The target is proline iminopeptidase from Paenibacillus dendritiformis.

Target sequence: MTMAVYRSAPIYNVLNVNGMKTHYRREGSGRPVILLHGGILSLHDYDASVPLLSERYDVIGLDRPGYGYSERDAGQVMTPERQSEWLHQVLTALRVEKPIIVGHSWSGLMALAYALNHPGEAAGLVLLAPAAYGGRAYPAGRLDALLYRGIRSSVLGPHLMRELLMPLARPLAAMSVKGAFAPAPVPAAYMERAYELWCRPSQIRANREDVYYFSQAAEQLSPRYPALSVPTVIAVGDKEPYRPELKSLRLHRDIPHSTLLTVRDAYHMLPVTHPEAVAEALALLEERTDIRHH

Starting minibinder: RRDFDEDDIRVVRKFTKILRKFLDRWDEDDVDPAEALKEFKKAASGNFSDDEQRVIEVLMAIVFAFAFGGFDDDDVRDFMRRFRRR

This is the structural model for those sequences.
Amino acid sequence: MTMAVYRSAPIYNVLNVNGMKTHYRREGSGRPVILLHGGILSLHDYDASVPLLSERYDVIGLDRPGYGYSERDAGQVMTPERQSEWLHQVLTALRVEKPIIVGHSWSGLMALAYALNHPGEAAGLVLLAPAAYGGRAYPAGRLDALLYRGIRSSVLGPHLMRELLMPLARPLAAMSVKGAFAPAPVPAAYMERAYELWCRPSQIRANREDVYYFSQAAEQLSPRYPALSVPTVIAVGDKEPYRPELKSLRLHRDIPHSTLLTVRDAYHMLPVTHPEAVAEALALLEERTDIRHH
Amino acid sequence: RRDFDEDDIRVVRKFTKILRKFLDRWDEDDVDPAEALKEFKKAASGNFSDDEQRVIEVLMAIVFAFAFGGFDDDDVRDFMRRFRRR
């Protein structure tokens, strides 16, 4: 028997929500904890975190619409706010109450939208290197808009996907993943997972739509951050390369009751590189929330 | 609706094939946008007519923006100027 066995990304559980399949992983028991990945890959961003967290929590990792094995309705724009409503529908279907919501990078905005639009329904937020503001804090230029509009075109989109994007899916995945980890090395298993998942057209469509709509959604939502009442921990690497002064540090100022956790020797991809920091952020959140846990 | 015809599709397919072969040879750890652009232009020399060059410029810009996201319009203009120099 050879020890070298090819493995594809695991398929865990599938739930239909409003006609779209949602792929998720659920392990453990206790307070529900929802794990939301950023703009690059899938629920597998938390593969190292889940074993640490499931000892104490009911851990639910979700593939966001179009990522991994979750569907995304091509006829509907899934803005950050609409993805927060998707999350609400998923949690309702799973009968999850008072979760802690963990959002990484891009998903910081949808986690904030959830807490602001559904007050009292989350027990807390843990935001990992979050993106939360538009403009210079999340630069997306004319070429990003051109690519997205091309992909959305009923005439041009199929040609771009078939003739350009799919034949280049592996090198595009490598470049995007390396950018997200930079300057840290990419774990080999992560890269292999990325190669597998970026061969799915839905992954590219979801990524480009998410980039296109982020800044305007963040500009609409960010004035409401001072009104956020839910317990919040913001974790950021001490070597975060992506303008932490415009993102995590600004967000901490705008949510004055939040706690800032600076993770040592860490860059952007905290859930992959520092899974123990996710556990630490959750513990810190619970220390702050209420004596009634006792 | 769309300006894409069979000649445009042929150019895109040819570009994609050349770029993929180039990327398969090149060490991905050393990929720098400026160096990648320079080396690709050298590898693609003679494979595209002057009329095809504008399509190639757009395709390179798309790959650049996608692969190295977070670049603003000034970065894109600088990329396009460097790509057009011969």

Every structure and binding outcome described here is computed rather than measured.

## Design 1

Binder Asp27, in helix 1, has no stable target contact and is mutated to Tyr. As a result, predicted affinity is gained. The ring lies against target Ala174, Met175 and Lys178, with a backbone hydrogen bond to Lys178. It probably covers nonpolar surface that a short carboxylate cannot. This design becomes the incumbent, the basis for further mutations.

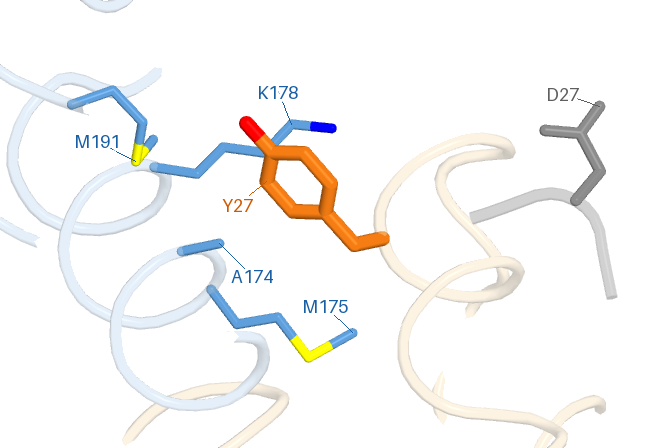
Asp27 to Tyr near target Ala174, Met175 and Lys178, with the old side chain gray, the new one orange and target residues blue. These views use one predicted model apiece and draw its polar contacts as dashes; some don't hold up in repeat predictions, and the text doesn't count them.

## Design 2

The mutations are Arg13 to Met, Leu23 to Tyr, Ile62 to Phe and Phe68 to Leu. Arg13 forms a salt bridge with target Glu163, Leu23 touches Leu168 and Pro171, Ile62 touches Leu147, and Phe68 touches Met175. Next to the incumbent, this variant is predicted to bind far worse. No reliable pose emerges. Losing the salt bridge may contribute, but the mutations cannot be separated.

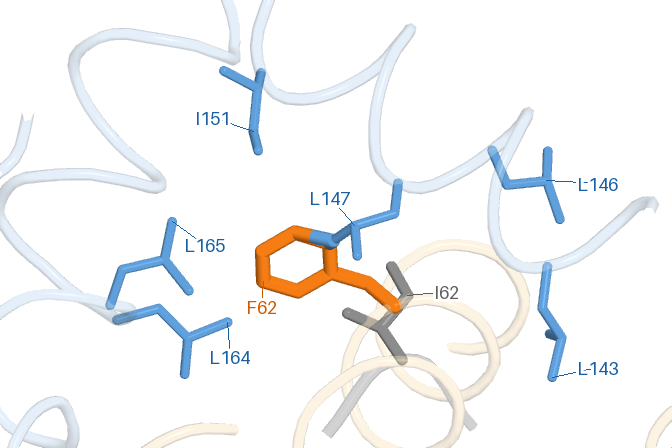
Ile62 to Phe near target Leu143, Leu146, Leu147 and Leu164.

## Design 3

This design combines Ile9 to Phe, Arg13 to His, Ala61 to Pro and Val63 to Leu. Ile9 contacts target His159 and Glu163, Arg13 pairs with Glu163, Ala61 meets Leu143, and Val63 meets Leu164. With these mutations, predicted binding gets far worse. The binder cannot be placed with confidence, possibly because the salt bridge is removed or proline distorts the interior of helix 3.

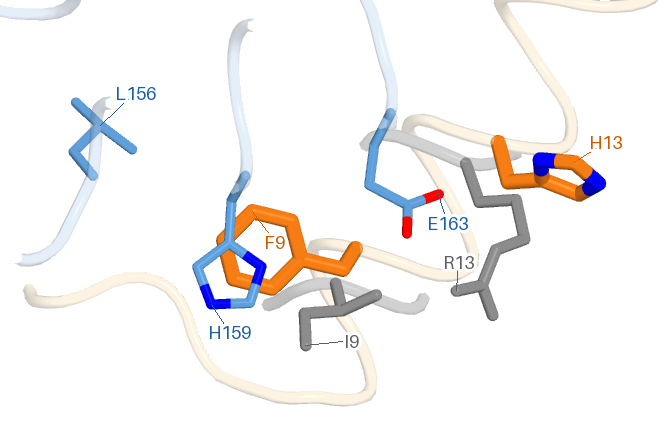
Ile9 to Phe and Arg13 to His near target Leu156, His159 and Glu163.

## Design 4

Tyr27, which rests on target Ala174, Met175 and Lys178, is mutated to Phe. Predicted affinity is essentially neither gained nor lost, and Tyr27 stays. Phe keeps the packing without the hydrogen bond, suggesting that the ring supplies most of the benefit.

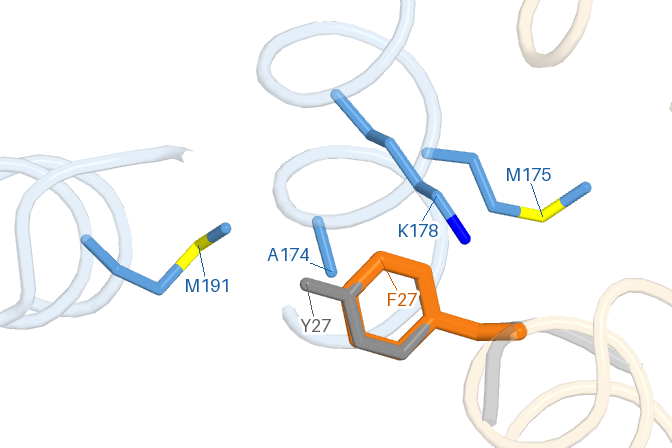
Tyr27 to Phe near target Ala174, Met175, Lys178 and Met191.

## Design 5

The mutations are Arg1 to Asn, Ile9 to Leu, Val12 to Ala and Asp73 to Trp. Arg1 has no stable partner, Ile9 touches target His159 and Glu163, Val12 touches Glu163, and Asp73 forms a salt bridge and hydrogen bond with Arg142. Against the incumbent, the variant is predicted to bind far worse. No dependable pose is available to explain this, though reduced helix 1 packing and the lost charge pair are plausible causes.

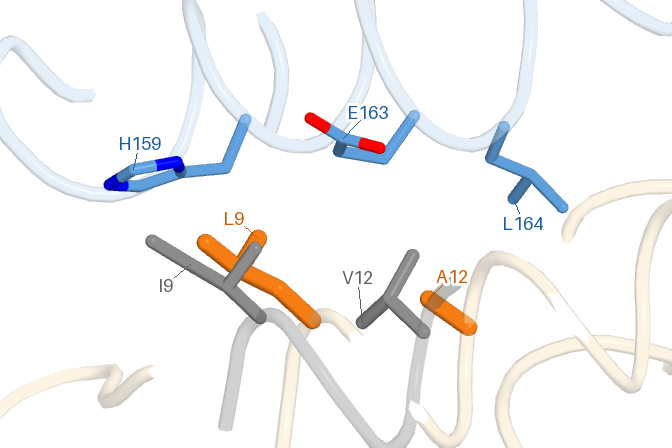
Ile9 to Leu and Val12 to Ala near target His159, Glu163 and Leu164.

## Design 6

Loop residues change: Arg1 to Ile, Phe4 to Met, Asp30 to Arg and Phe71 to Arg. Arg1 is unengaged, Phe4 touches target Leu156 and His159, Asp30 pairs with Lys178, and Phe71 grazes Gly141, Leu143 and Asp144. Here, modelled binding gets worse.

Ile1 reaches target Val155, Met4 keeps its predecessor's partners, and Arg71 brushes Pro139 and Tyr242. Arg30 loses the salt bridge, while binder Tyr27 and Phe68 lose contact with target Met175. Reversing the charge beside Lys178 may unsettle this patch.

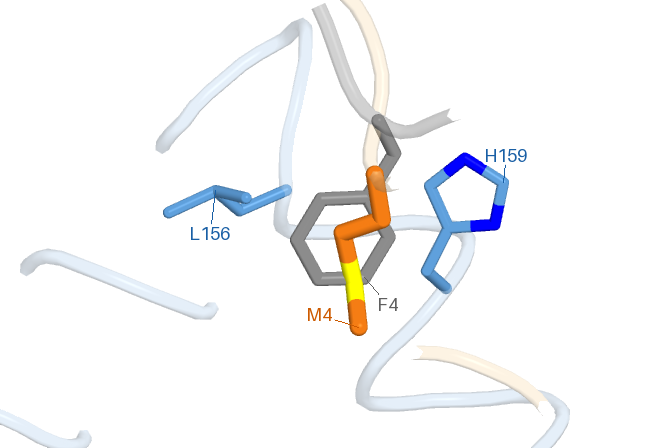
Phe4 to Met near target Leu156 and His159.

## Design 7

This design carries Val12 to Ala, Leu19 to Pro, Leu59 to Glu and Phe68 to Leu. Val12 and Phe68 contact target Glu163 and Met175, respectively, while Leu19 and Leu59 graze Leu168 and Leu164. As a result of these mutations, much predicted affinity is lost. The pose is uncertain. Proline may disrupt the middle of helix 1, and glutamate probably suits its nonpolar surroundings poorly.

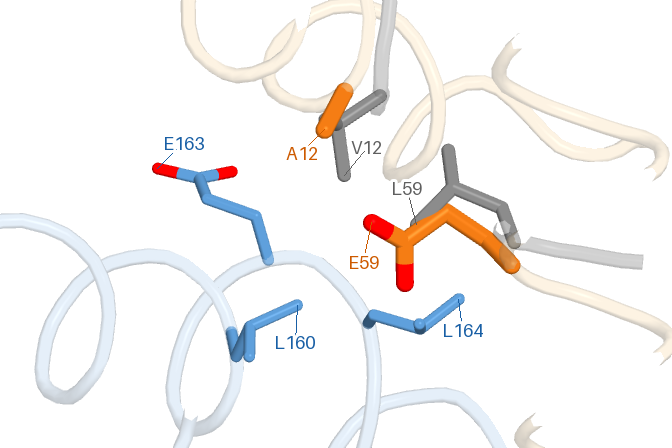
Leu59 to Glu and Val12 to Ala near target Leu160, Glu163 and Leu164.

## Design 8

Arg20, which touches target Leu168 and hydrogen-bonds to the Pro167 backbone, is mutated to Met. Next to the incumbent, the variant is predicted to bind about equally well, so Arg20 stays. Met only skims those residues, and binder Ile62 picks up target Leu146. The arginine's hydrogen bond appears dispensable.

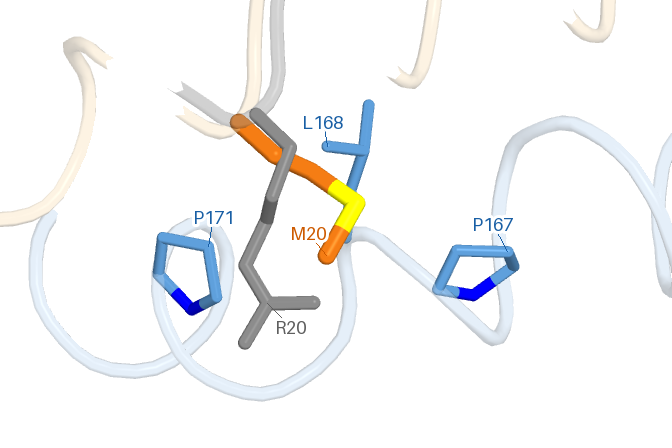
Arg20 to Met near target Pro167, Leu168 and Pro171.

## Design 9

The mutations are Ile62 to Ala and Gly70 to Phe. Ile62 touches target Leu147, whereas the loop residue Gly70 has no lasting contact. With this pair, predicted binding gets better, and both are carried forward.

Phe70 reaches target Gly179, Ala180, Tyr242 and His268, and Ala62 still touches Leu147. Binder Phe71 gains Gly179, while Val76 loses Leu143. The new aromatic packing is the likelier source of improvement, although neither mutation is tested alone.

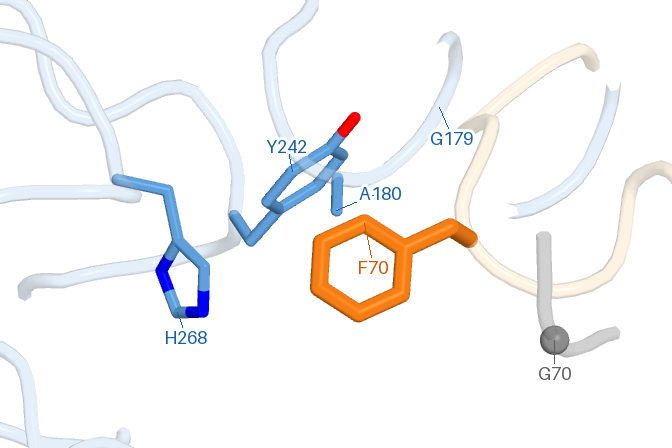
Gly70 to Phe near target Gly179, Ala180, Tyr242 and His268.

## Design 10

Phe15 to Tyr and Val63 to Ile alter residues that both lie against target Leu164. As a result, predicted affinity falls sharply. Tyr15 has no stable contact, and Ile63 meets Leu168 instead. The binder's N-terminal region also rearranges: Phe4 trades target Leu156 and His159 for Leu146, Ile9 leaves Glu163, and Asp3 pairs with Arg149. The fit around Leu164 may not tolerate the added hydroxyl or bulk at these positions.

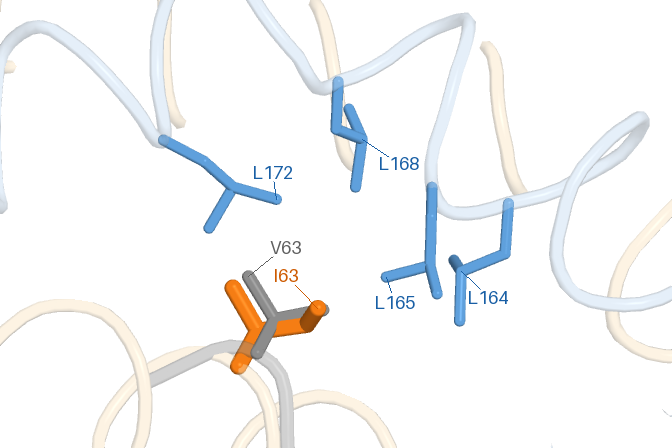
Val63 to Ile near target Leu164, Leu165, Leu168 and Leu172.

## Design 11

This design combines Arg20 to Tyr, Ala62 to Phe, Phe66 to Ile and Phe71 to Tyr. Arg20 touches target Leu168, Ala62 touches Leu147, and Phe71 touches Gly179. Phe66 contacts Leu147, Leu172, Trp198, Ile204 and Arg208. Compared with the incumbent, the variant is predicted to bind better, and replaces it.

Phe62 spans target Leu146, Leu147, Leu160 and Leu164, and Tyr20 covers Leu168 and Pro171. Ile66 gives up Ile204 but retains the other partners and a backbone hydrogen bond to Ser176. Tyr71 disengages, and binder Thr16 exchanges its hydrogen bond to Glu163 for packing against Leu164. Fuller coverage of the leucine-rich surface probably outweighs the losses. Phe62 also appears in Design 2, which suggests that its companions or context caused that decline.

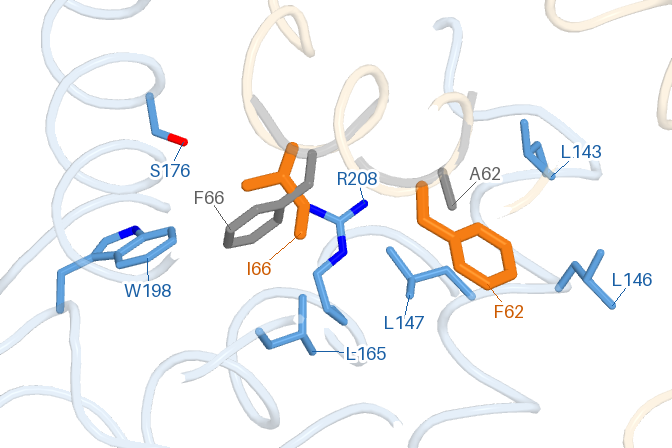
Phe66 to Ile and Ala62 to Phe near target Leu146, Leu147, Trp198 and Arg208.

## Design 12

The mutations are Phe4 to Val, Leu19 to Met, Asp32 to Ser and Ala65 to Pro. Phe4 touches target Leu156 and His159, Leu19 grazes Leu168, Asp32 is unengaged, and Ala65 brushes Asp144 and Arg208. For this combination, computed binding gets better, and all are retained.

Pro65 sits against target Leu143, Asp144 and Leu147, and Met19 engages Leu168. Val4 keeps His159, binder Phe62 takes over Leu156, and Ser32 remains unengaged. Closer nonpolar packing may explain the gain. Proline is perhaps tolerated because it lies near the end of helix 3.

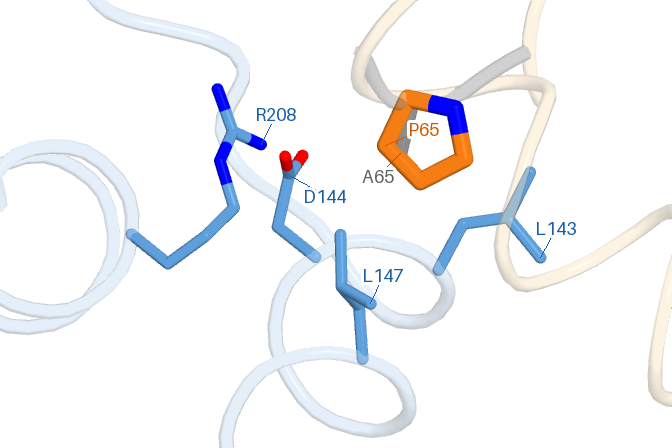
Ala65 to Pro near target Leu143, Asp144, Leu147 and Arg208.

## Design 13

This design carries Val12 to Ile, Ala67 to Val, Phe68 to Val and Asp72 to Pro. Val12 touches target Glu163 and Leu164, Ala67 and Phe68 touch Met175, and Asp72 grazes Pro139. As a result of these mutations, predicted affinity is lost.

Ile12 keeps the same partners, but Val67 only skims target Leu172 and Met175, and Val68 and Pro72 lack stable contacts. Binder Ile66 also loses its hydrogen bond to Ser176. Uncovering Met175 is a likely contributor.

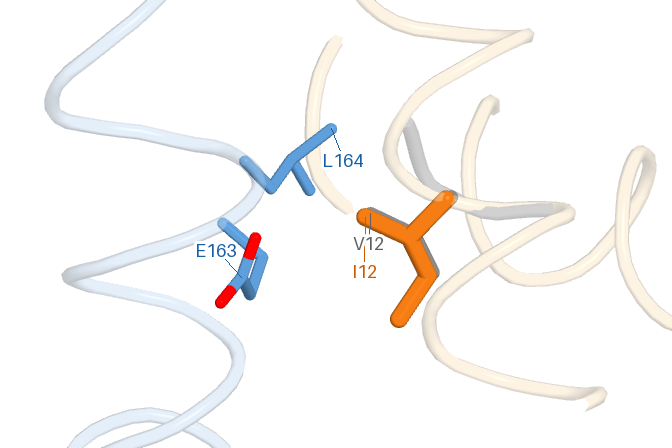
Val12 to Ile near target Glu163 and Leu164.

## Design 14

The mutations are Ile9 to Val, Val12 to Phe, Asp24 to Phe and Asp73 to Leu. Ile9 touches target Glu163, Val12 touches Glu163 and Leu164, Asp24 brushes Pro171, and Asp73 now pairs with Arg136. Next to the incumbent, the variant is predicted to bind far worse. No trustworthy pose results, so crowding at position 12 and the lost salt bridge remain conjectures.

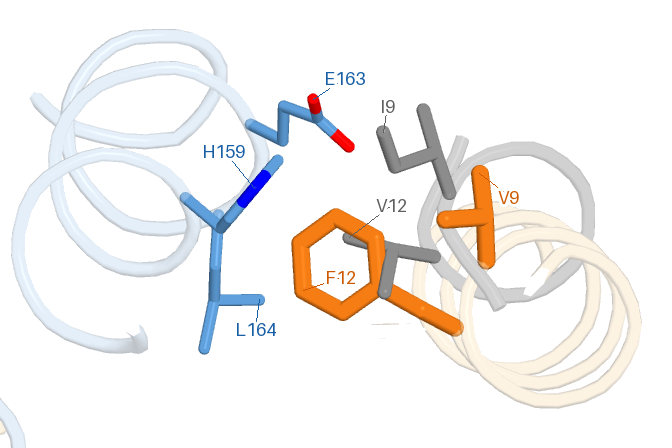
Val12 to Phe and Ile9 to Val near target His159, Glu163 and Leu164.

## What the predictions favor

Design 12 is the best overall, with a confidently modelled interface and far better predicted binding than the start.

Final sequence: RRDVDEDDIRVVRKFTKIMYKFLDRWYEDDVSPAEALKEFKKAASGNFSDDEQRVIEVLMAFVFPIAFGFYDDDDVRDFMRRFRRR

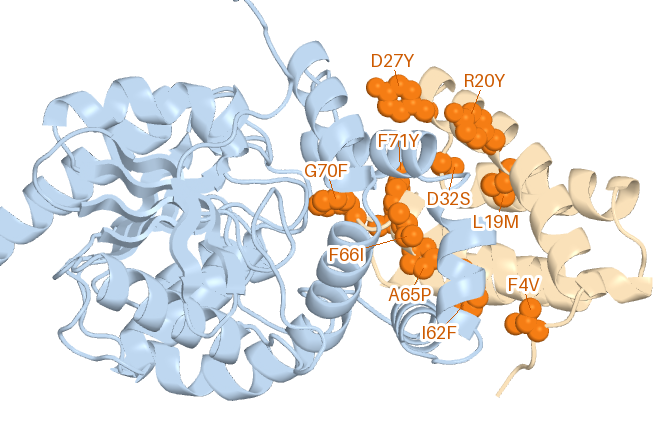
The final complex, with the target pale blue, the binder pale orange and side chains that differ from the start as orange spheres.

The predictions favor broad nonpolar coverage of the target's leucine-rich helices. Binder Phe15, Phe62 and Val63 gather around target Leu164, Met19 and Tyr20 cover Leu168, and Pro65 and Ile66 cover Leu147. An aromatic ring at binder position 27, against target Met175 and Lys178, is the only gain traced to a single mutation. Phe68 beside Met175 and Phe70 beside Tyr242 also appear useful.

Complementary charges accompany this packing: binder Arg13, Asp30 and Asp73 pair with target Glu163, Lys178 and Arg136, respectively. The predictions disfavor designs that remove these charges, uncover Met175, place proline mid-helix, or alter binder Ile9, Val12, Phe15 or Val63. These cautions come from combined mutations, so each remains an inference.